Target: Toxin ParE1/3/4, from Hyphomicrobiales.

Target sequence: MPVKIVWTQAARSGLKKIYKDIAREQPLAADRYAARLRGKILLLVDQPRLGQRHEDISPAARMLVEAPYVVLYETQPNTDDGPIDVIEIVHVVDGRRDLRALY

Starting nanobody, numbered sequentially along the chain: EVQLVESGGGVVQPGGSLRLSCAASGFGNGFFLMYWYRQAAGIERELIARIVDGEIAYYVDSVKGRFTISRDNSENTMYLQMNSLRAEDTGLYYCAAIDLFSPDPDDGDYWGQGTLVTVSS

This is the structural model for those sequences.
Amino acid sequence: MPVKIVWTQAARSGLKKIYKDIAREQPLAADRYAARLRGKILLLVDQPRLGQRHEDISPAARMLVEAPYVVLYETQPNTDDGPIDVIEIVHVVDGRRDLRALY
Amino acid sequence: EVQLVESGGGVVQPGGSLRLSCAASGFGNGFFLMYWYRQAAGIERELIARIVDGEIAYYVDSVKGRFTISRDNSENTMYLQMNSLRAEDTGLYYCAAIDLFSPDPDDGDYWGQGTLVTVSS
């Protein structure tokens, strides 16, 4: 069964803000960043556990990096092996922030 | 479903003005980047302007200073104000949109059917 990707409102707002911040300075760079990020997130369809666990941030958190930004996501079920049904993109933020404060 | 419908094309003399509109529907909760492209006869379709969230505009050099892109997010309508038109601006003008939240980079590209602009003396 194919893995479903969903976005929280916080993740949507985060990506929108990042895109707009880049686009104000370098419009074409924003498009390239968005393409790279979407491509990385798409890898999760086939490799849902690609992002390393970051229990130091939140018990269920996994992280993808597109420096300097990060994608924090969770799998459902939250397991180390076996099928995954859903990937929830929870935050897209500057990785230099205090990531624990987001939870 | 996403639909884009262009309007406002026509015939105008050099130095004249036209305002193109792109009425969009079906965006839902997506975050859509919106673009104007044009295609002159015998030439590949070229980007001419893009707008982010009604605020951040980009223009290619050949139209900068003459064209103004804008977007009304409440009505999902994008505009292209074209001033100081030249014969070289003749072509078919397309509205395009891309959903930034689509997980597939290729599965969010939407195109209108185009509106014809003819600049002739």
């Amino acid at each position: 069964m194919p893995v479903k990707i969903v976005w929280t409102q916080a993740a949507r707002s985060g990506l929108k803000k990042i895109y707009k911040d880049i686009a104000r300075e370098q419009p074409l760079a924003a498009d390239r960043y968005a393409a790279r990020l979407r491509g990385k997130i798409l890898l999760l369809v086939d490799q849902p556990r690609l992002g390393q666990r970051h229990e130091d941030i939140s018990p269920a958190a996994r992280m993808l990096v597109e420096a300097p930004y990060v994608v924090l996501y969770e799998t459902q079920p939250n397991t180390d092996d076996g099928p995954i049904d859903v990937i929830e993109i929870v935050h897209v933020v500057d990785g230099r922030r205090d990531l624990r404060a987001l939870y | 479903e996403v639909q884009l419908v262009e309007s406002g094309g026509g015939v105008v003399q050099p130095g004249g003005s036209l305002r193109l509109s792109c009425a969009a529907s079906g965006f839902g909760n997506g975050f859509f980047l919106m673009y104007w492209y044009r295609q002159a006869a015998g030439i590949e379709r070229e980007l001419i302007a893009r707008i982010v969230d009604g605020e951040i505009a980009y223009y290619v050099d050949s139209v900068k200073g003459r064209f103004t892109i804008s977007r009304d997010n409440s009505e999902n309508t994008m505009y292209l104000q074209m001033n100081s038109l030249r014969a070289e601006d003749t072509g078919l003008y397309y509205c395009a949109a891309i959903d930034l939240f689509s997980p597939d980079p290729d599965d969010g590209d939407y195109w209108g059917q185009g509106t014809l602009v003819t600049v002739s003396s």

All structures and binding effects described here were computed predictions rather than measurements.

## Mutant 1: Asn29

Swapping asparagine 29 to aspartate in CDR1 was predicted to be tolerated, and the starting sequence remained the working design. The backbone of Asn29 had hydrogen-bonded to target Arg12, which the aspartate only grazed despite its complementary charge. In CDR3, Pro105 gained contact with target Leu42, while Leu100 lost contact with target Leu15.

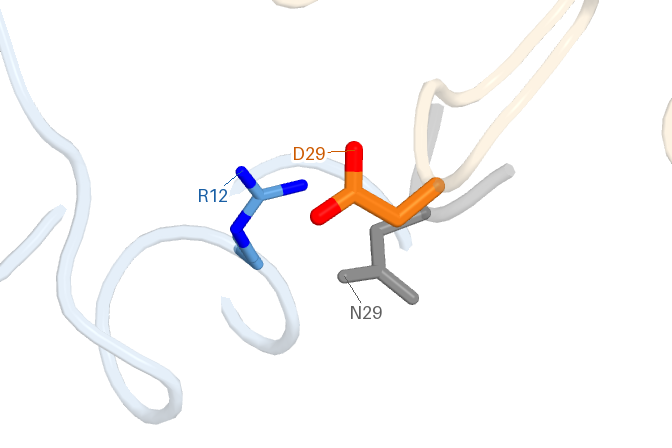
Asparagine 29 to aspartate, with the old side chain in gray, the new one in orange and target Arg12 in blue. These views use one predicted model apiece and draw its polar contacts as dashes; the discussion ignores those that don't recur across predictions.

## Mutant 2: Leu33

Leucine 33 to isoleucine in CDR1 was predicted to be advantageous and gave a new working design. Both isomers rested against target Tyr19, and binder Pro105 picked up target Leu42. The β-branched shape may have fitted the aromatic ring better, though the contacts did not establish this.

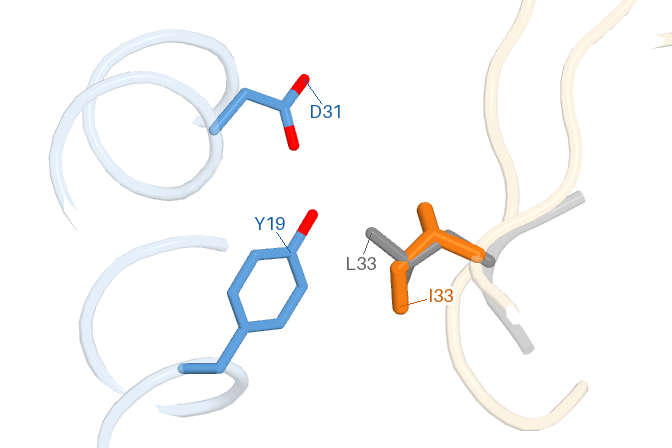
Leucine 33 to isoleucine, with target Tyr19 and Asp31.

## Mutant 3: Tyr58

In CDR2, tyrosine 58 to leucine was predicted to be severely damaging and was dropped. Leucine still reached target Pro27 and Leu28, but binder Ile56 lost its contact with target Arg24, while binder Phe31 gained one with target Tyr19. A broad ring probably covered the nonpolar patch at Pro27 and Leu28 better than a smaller aliphatic group could.

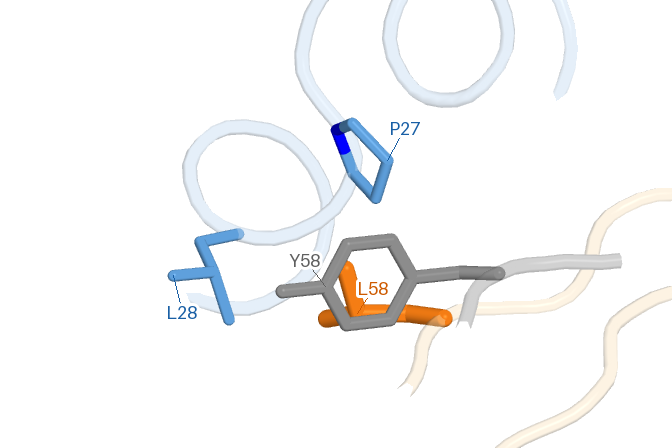
Tyrosine 58 to leucine, with target Pro27 and Leu28.

## Mutant 4: Glu55

Glutamate 55 to aspartate in CDR2 was predicted to be tolerated but was not adopted. Glutamate had formed salt bridges with target Lys20 and Arg24, whereas the shorter aspartate only brushed Arg24. Binder Arg50 added packing against target Asp31. The lost bridges seemed to matter little, as often happens with charge pairs exposed to water.

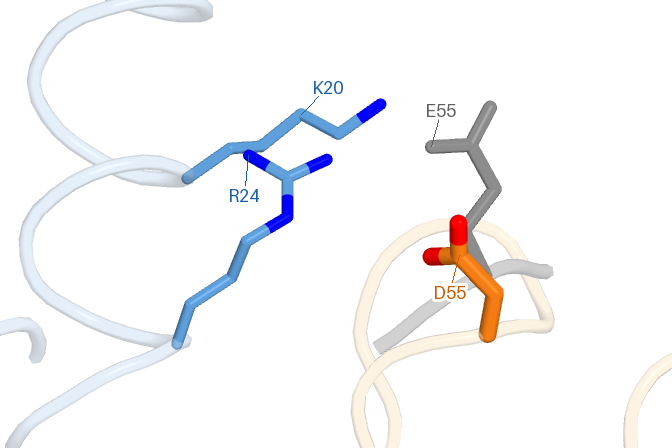
Glutamate 55 to aspartate, with target Lys20 and Arg24.

## Mutant 5: Pro105

The CDR3 swap of proline 105 to leucine was predicted to be tolerated, leaving the working design unchanged. Either residue lay against target Leu42, suggesting that this nonpolar contact did not depend on proline's rigid ring.

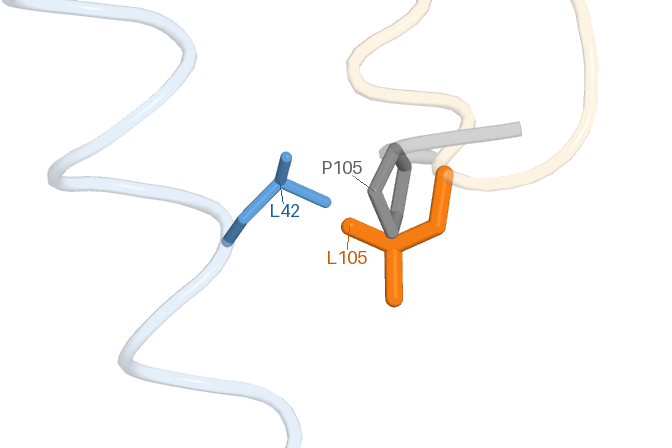
Proline 105 to leucine, with target Leu42.

## Mutant 6: Ala57

Alanine 57 to isoleucine in CDR2 was predicted to be advantageous and was carried forward. Neither residue made a lasting contact with the target, so the contacts did not explain the gain. An indirect effect on its neighbors in the binder, Ile56 and Tyr58, was one possibility.

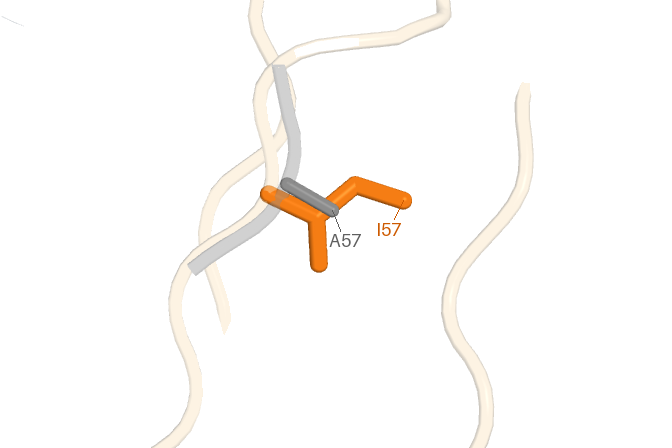
Alanine 57 to isoleucine, with no target residue near enough to show.

## Mutant 7: Phe101

Changing phenylalanine 101 to glutamate in CDR3 was predicted to be damaging, so phenylalanine stayed. Its ring had nestled among target Trp7, Arg12, Leu15 and Lys16. Glutamate packed only against Arg12, although its backbone hydrogen-bonded to Trp7. Binder Asn29 also lost its bond to target Arg12, and binder Leu100 parted from target Leu15. Despite its basic residues, this site appeared to favor a large nonpolar surface over a negative charge.

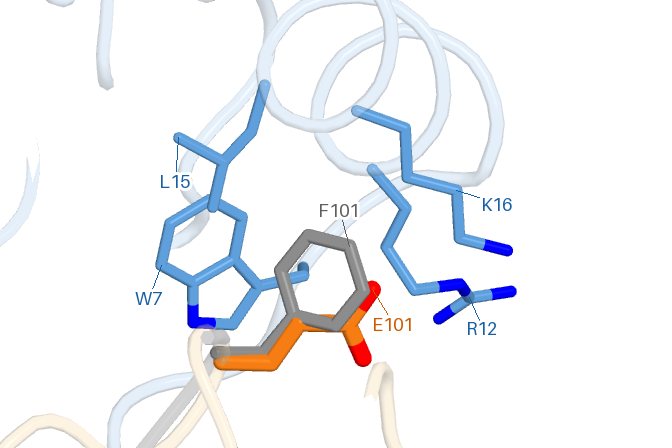
Phenylalanine 101 to glutamate, with target Trp7, Arg12, Leu15 and Lys16.

## Mutant 8: Asn29

Asparagine 29 to aspartate, now made in a design carrying Ile33 and Ile57, was again predicted to be tolerated and was not kept. This time the hydrogen bond to target Arg12 survived. It came from the binder's backbone, which may explain why these similarly shaped side chains were interchangeable.

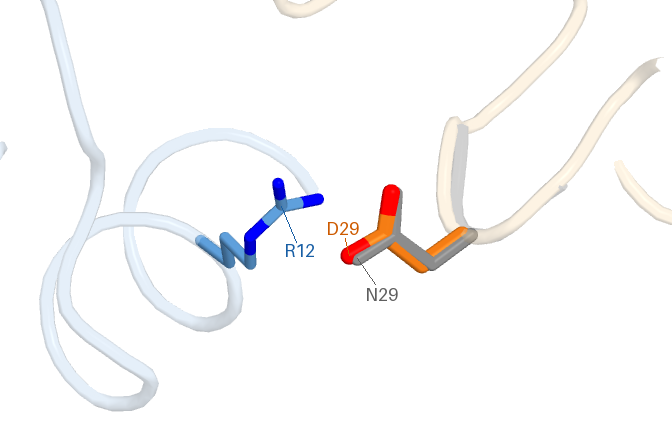
Asparagine 29 to aspartate, with target Arg12.

## Mutant 9: Pro103

Proline 103 to threonine in CDR3 was predicted to be advantageous and entered the working design. Proline had only skimmed target Ile5, Arg38 and Leu42, whereas threonine settled against Ile5 and Trp7 on a target strand. Binder Ser102 lost its backbone hydrogen bond to target Arg38. Threonine suits extended backbones, and the closer fit along the strand probably outweighed that loss.

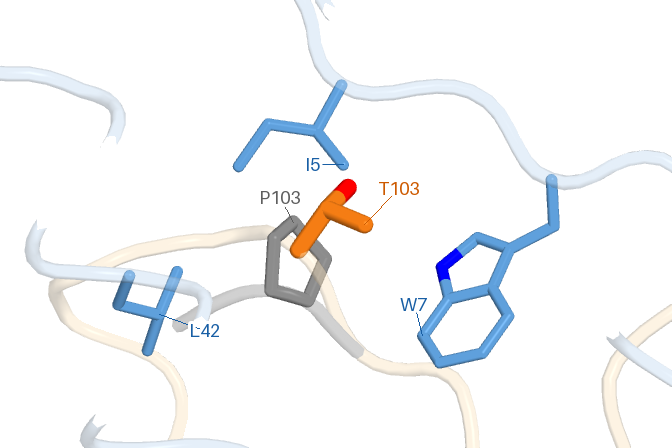
Proline 103 to threonine, with target Ile5, Trp7 and Leu42.

## Mutant 10: Leu100

In CDR3, leucine 100 to isoleucine was predicted to be tolerated, and leucine was retained. Isoleucine preserved the contacts with target Leu15 and Tyr19 and added Ala34. Changes elsewhere seemed to balance out: binder Phe31 reached target Tyr19, and binder Ile33 and Arg50 replaced Tyr35 in packing against target Asp31. Meanwhile, Arg50 lost its hydrogen bond to the backbone of target Pro27, and binder Glu55 its salt bridge to target Arg24.

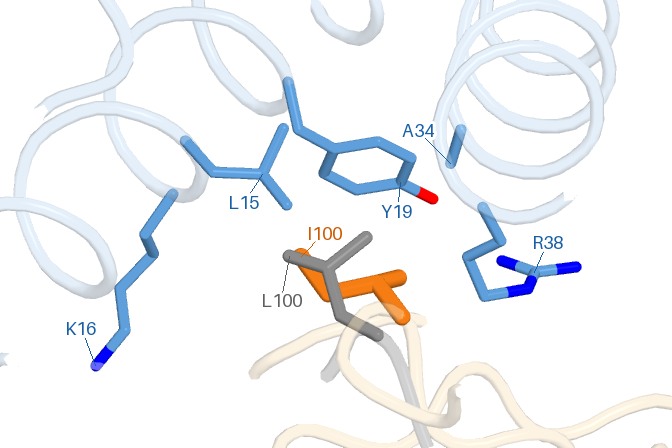
Leucine 100 to isoleucine, with target Leu15, Lys16, Tyr19, Ala34 and Arg38.

## Mutant 11: Phe31 and Ser102

Phenylalanine 31 to tyrosine in CDR1 and serine 102 to proline in CDR3 were together predicted to be advantageous, and both joined the working design. Tyr31 leaned on target Lys16 as phenylalanine had. Ser102 had scarcely met target Arg38, but Pro102 fitted against target Trp7, Arg38 and Leu42 and hydrogen-bonded to Trp7 through its backbone.

The binder's backbone also gained hydrogen bonds from Asp99 to target Arg38 and from Thr103 to the backbone of target Ile5. In CDR2, Arg50 traded its bond to target Pro27 for packing against target Asp31, Asp53 stopped packing against target Lys20, and Glu55 lost its bridge to target Arg24. Proline may have held CDR3 in a shape suited to the target strand, but neither swap was made alone, so neither could be credited.

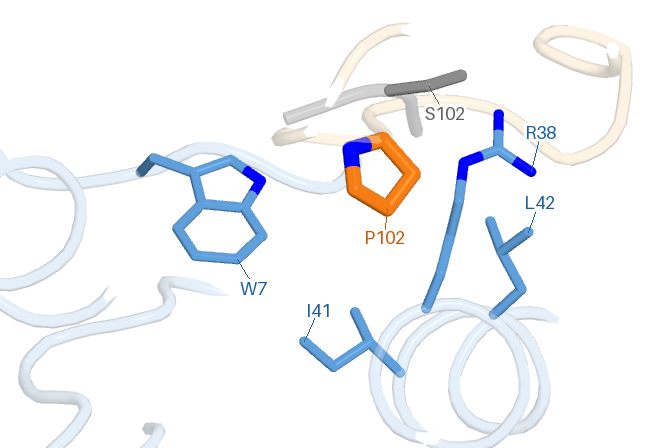
Serine 102 to proline, with target Trp7, Arg38, Ile41 and Leu42.

## Mutant 12: Leu100

Leucine 100 to tyrosine was predicted to be strongly damaging and was discarded. Tyrosine gave up target Leu15 and Tyr19 and lay against Ala34 and Arg38 instead. Binder Arg50 regained its bond to target Pro27 and binder Phe101 reached target Lys16, without making up the difference. Since isoleucine had been tolerated, the site probably suited a medium aliphatic side chain and lacked room for the ring.

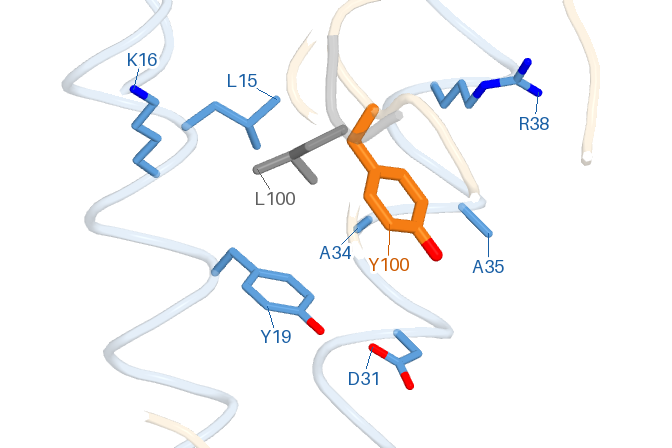
Leucine 100 to tyrosine, with target residues including Leu15, Tyr19, Ala34 and Arg38.

## Mutant 13: Ile57

Isoleucine 57 to aspartate in CDR2 was predicted to be advantageous, and this mutant became the working design. Isoleucine had by now made a glancing contact with target Pro27, while aspartate had no persistent partner. Binder Arg50 gained a hydrogen bond to the Pro27 backbone but lost one to target Tyr19, along with its packing against target Pro27 and Asp31. A nonpolar and then an acidic residue had each helped here, so the effect was probably indirect, and its cause remained unclear.

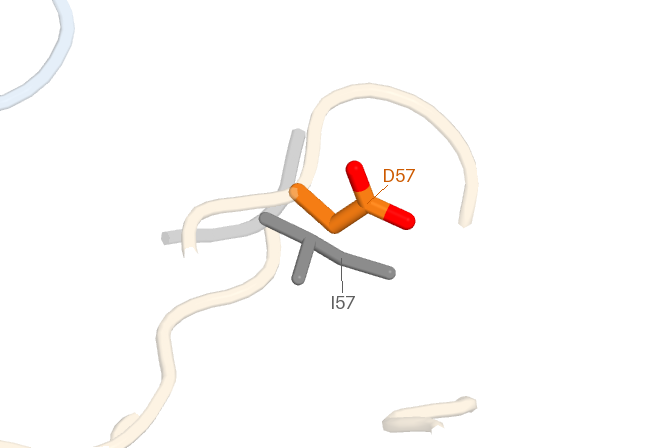
Isoleucine 57 to aspartate, with no target residue close enough to draw.

## Mutant 14: Asp53 and Asp104

Combining aspartate 53 to serine in CDR2 with aspartate 104 to methionine in CDR3 was predicted to be damaging, and neither was kept. Serine lost the salt bridge to target Lys20, and methionine, like the aspartate before it, only grazed target Leu42. Elsewhere in the binder, Ile56 left target Arg24, Arg50 rearranged around target Tyr19 and Pro27, and Thr103 exchanged packing against target Ile5 for a bond between their backbones. The missing salt bridge was a plausible cause, though the paired swaps left this uncertain.

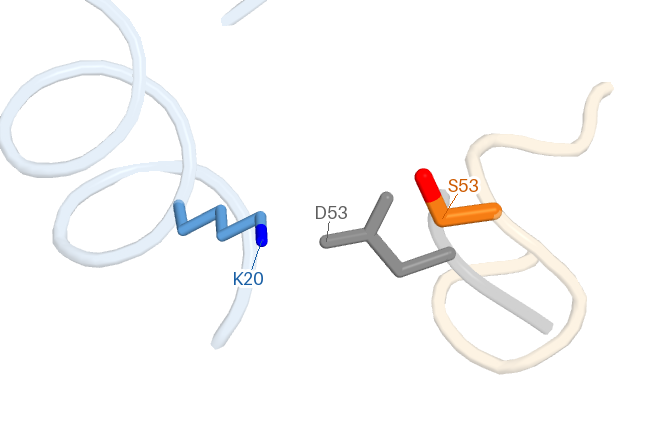
Aspartate 53 to serine, with target Lys20.

## Mutant 15: Val52

Valine 52 to tyrosine in CDR2 was predicted to be tolerated, and the working design kept valine. The larger residue held on to target Tyr19 and extended to Lys20. Binder Arg50 and Ile56 gained contacts with Tyr19, and Arg50 packed against target Asp31, but binder Leu100 lost Tyr19. The extra bulk apparently redistributed packing without improving it.

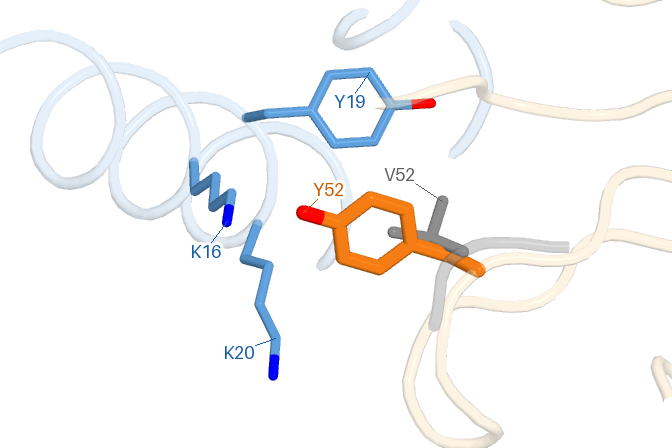
Valine 52 to tyrosine, with target Lys16, Tyr19 and Lys20.

## Mutant 16: Ile33

The CDR1 swap of isoleucine 33 to tryptophan was predicted to be severely damaging and was rejected. Tryptophan still met target Tyr19, but nearby binder Tyr35 lost both its hydrogen bond and its packing with target Asp31. The bulky indole probably crowded a space that had accommodated leucine and isoleucine.

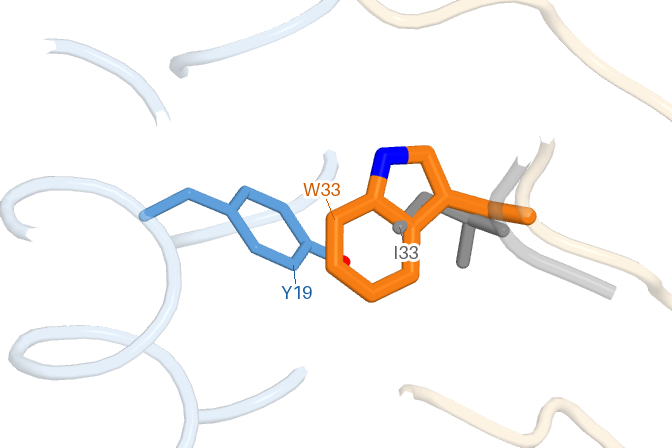
Isoleucine 33 to tryptophan, with target Tyr19.

## Mutant 17: Tyr35

Tyrosine 35 to methionine in CDR1 was predicted to be damaging, so tyrosine remained. It had both packed against and hydrogen-bonded to target Asp31, whereas methionine, which has no hydroxyl to offer a carboxylate, made no stable target contact. This supported the idea that losing the same interaction had contributed to the previous mutant's decline.

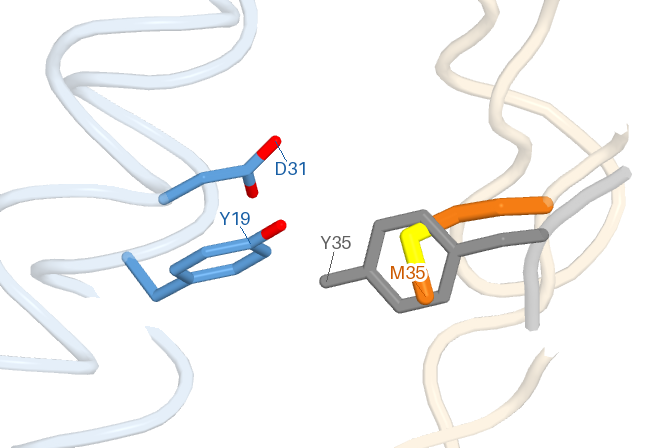
Tyrosine 35 to methionine, with target Tyr19 and Asp31.

## Mutant 18: Asn29 and Tyr31

Asparagine 29 to phenylalanine with tyrosine 31 to phenylalanine, both in CDR1, was predicted to be highly damaging and was not adopted. The backbone bond to target Arg12 and the packing against target Lys16 both disappeared. Binder Ile56, Ile98 and Leu100 also lost target Ala23, Arg38 and Tyr19, respectively, although binder Asp53 gained packing against target Lys20. Phe31 had reached Lys16 in earlier designs, which cast suspicion on the bulk at position 29, but the swaps were not separated.

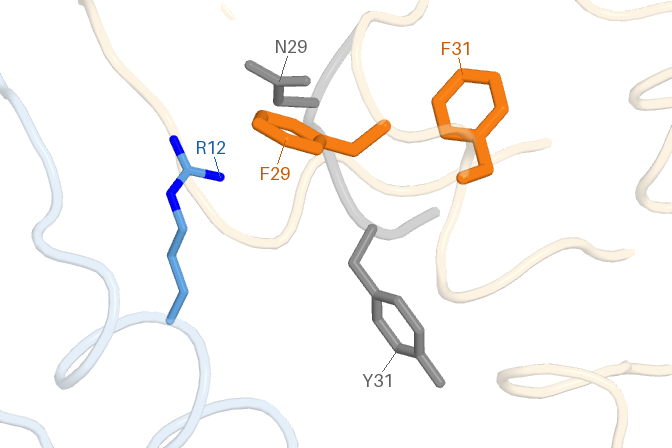
Asparagine 29 to phenylalanine and tyrosine 31 to phenylalanine, with target Arg12 and the old binder overlaid on the new pose.

## The final design and what the target favored

Mutant 13 was the best design overall and was predicted to be far better than the starting nanobody. It carried phenylalanine 31 to tyrosine, leucine 33 to isoleucine, alanine 57 to aspartate (by way of isoleucine), serine 102 to proline and proline 103 to threonine. Its interface was modelled with confidence.

Final sequence: EVQLVESGGGVVQPGGSLRLSCAASGFGNGYFIMYWYRQAAGIERELIARIVDGEIDYYVDSVKGRFTISRDNSENTMYLQMNSLRAEDTGLYYCAAIDLFPTDPDDGDYWGQGTLVTVSS

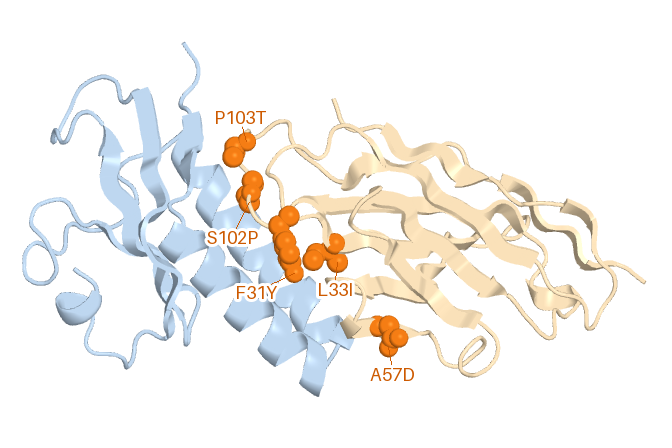
The final complex, with the target in pale blue, the binder in pale orange and side chains that differ from the start as orange spheres.

The predictions favored compact aliphatic side chains around target Leu15 and Tyr19, with isoleucine at binder position 33 and leucine or isoleucine at 100. Position 52 accepted either valine or tyrosine. Aromatic rings were preferred at 58, over target Pro27 and Leu28, and at 101, among target Trp7, Arg12 and Leu15. Along the target strand bearing Ile5 and Trp7, the best models used binder Thr103 and Pro102, the latter introduced together with Tyr31.

The favored polar contacts joined binder Tyr35 and Arg50 to target Asp31 and, less certainly, binder Asp53 to target Lys20, while the binder's backbone engaged target Arg12 and Arg38. Aspartate did best at 57 without steadily touching the target, and positions 29, 55 and 105 allowed modest changes. The predictions argued against large aromatics at 33 or 100, leucine at 58, methionine at 35 and an acid at 101. On the weaker evidence of paired swaps, they also disfavored bulk at 29 and loss of the charge at 53.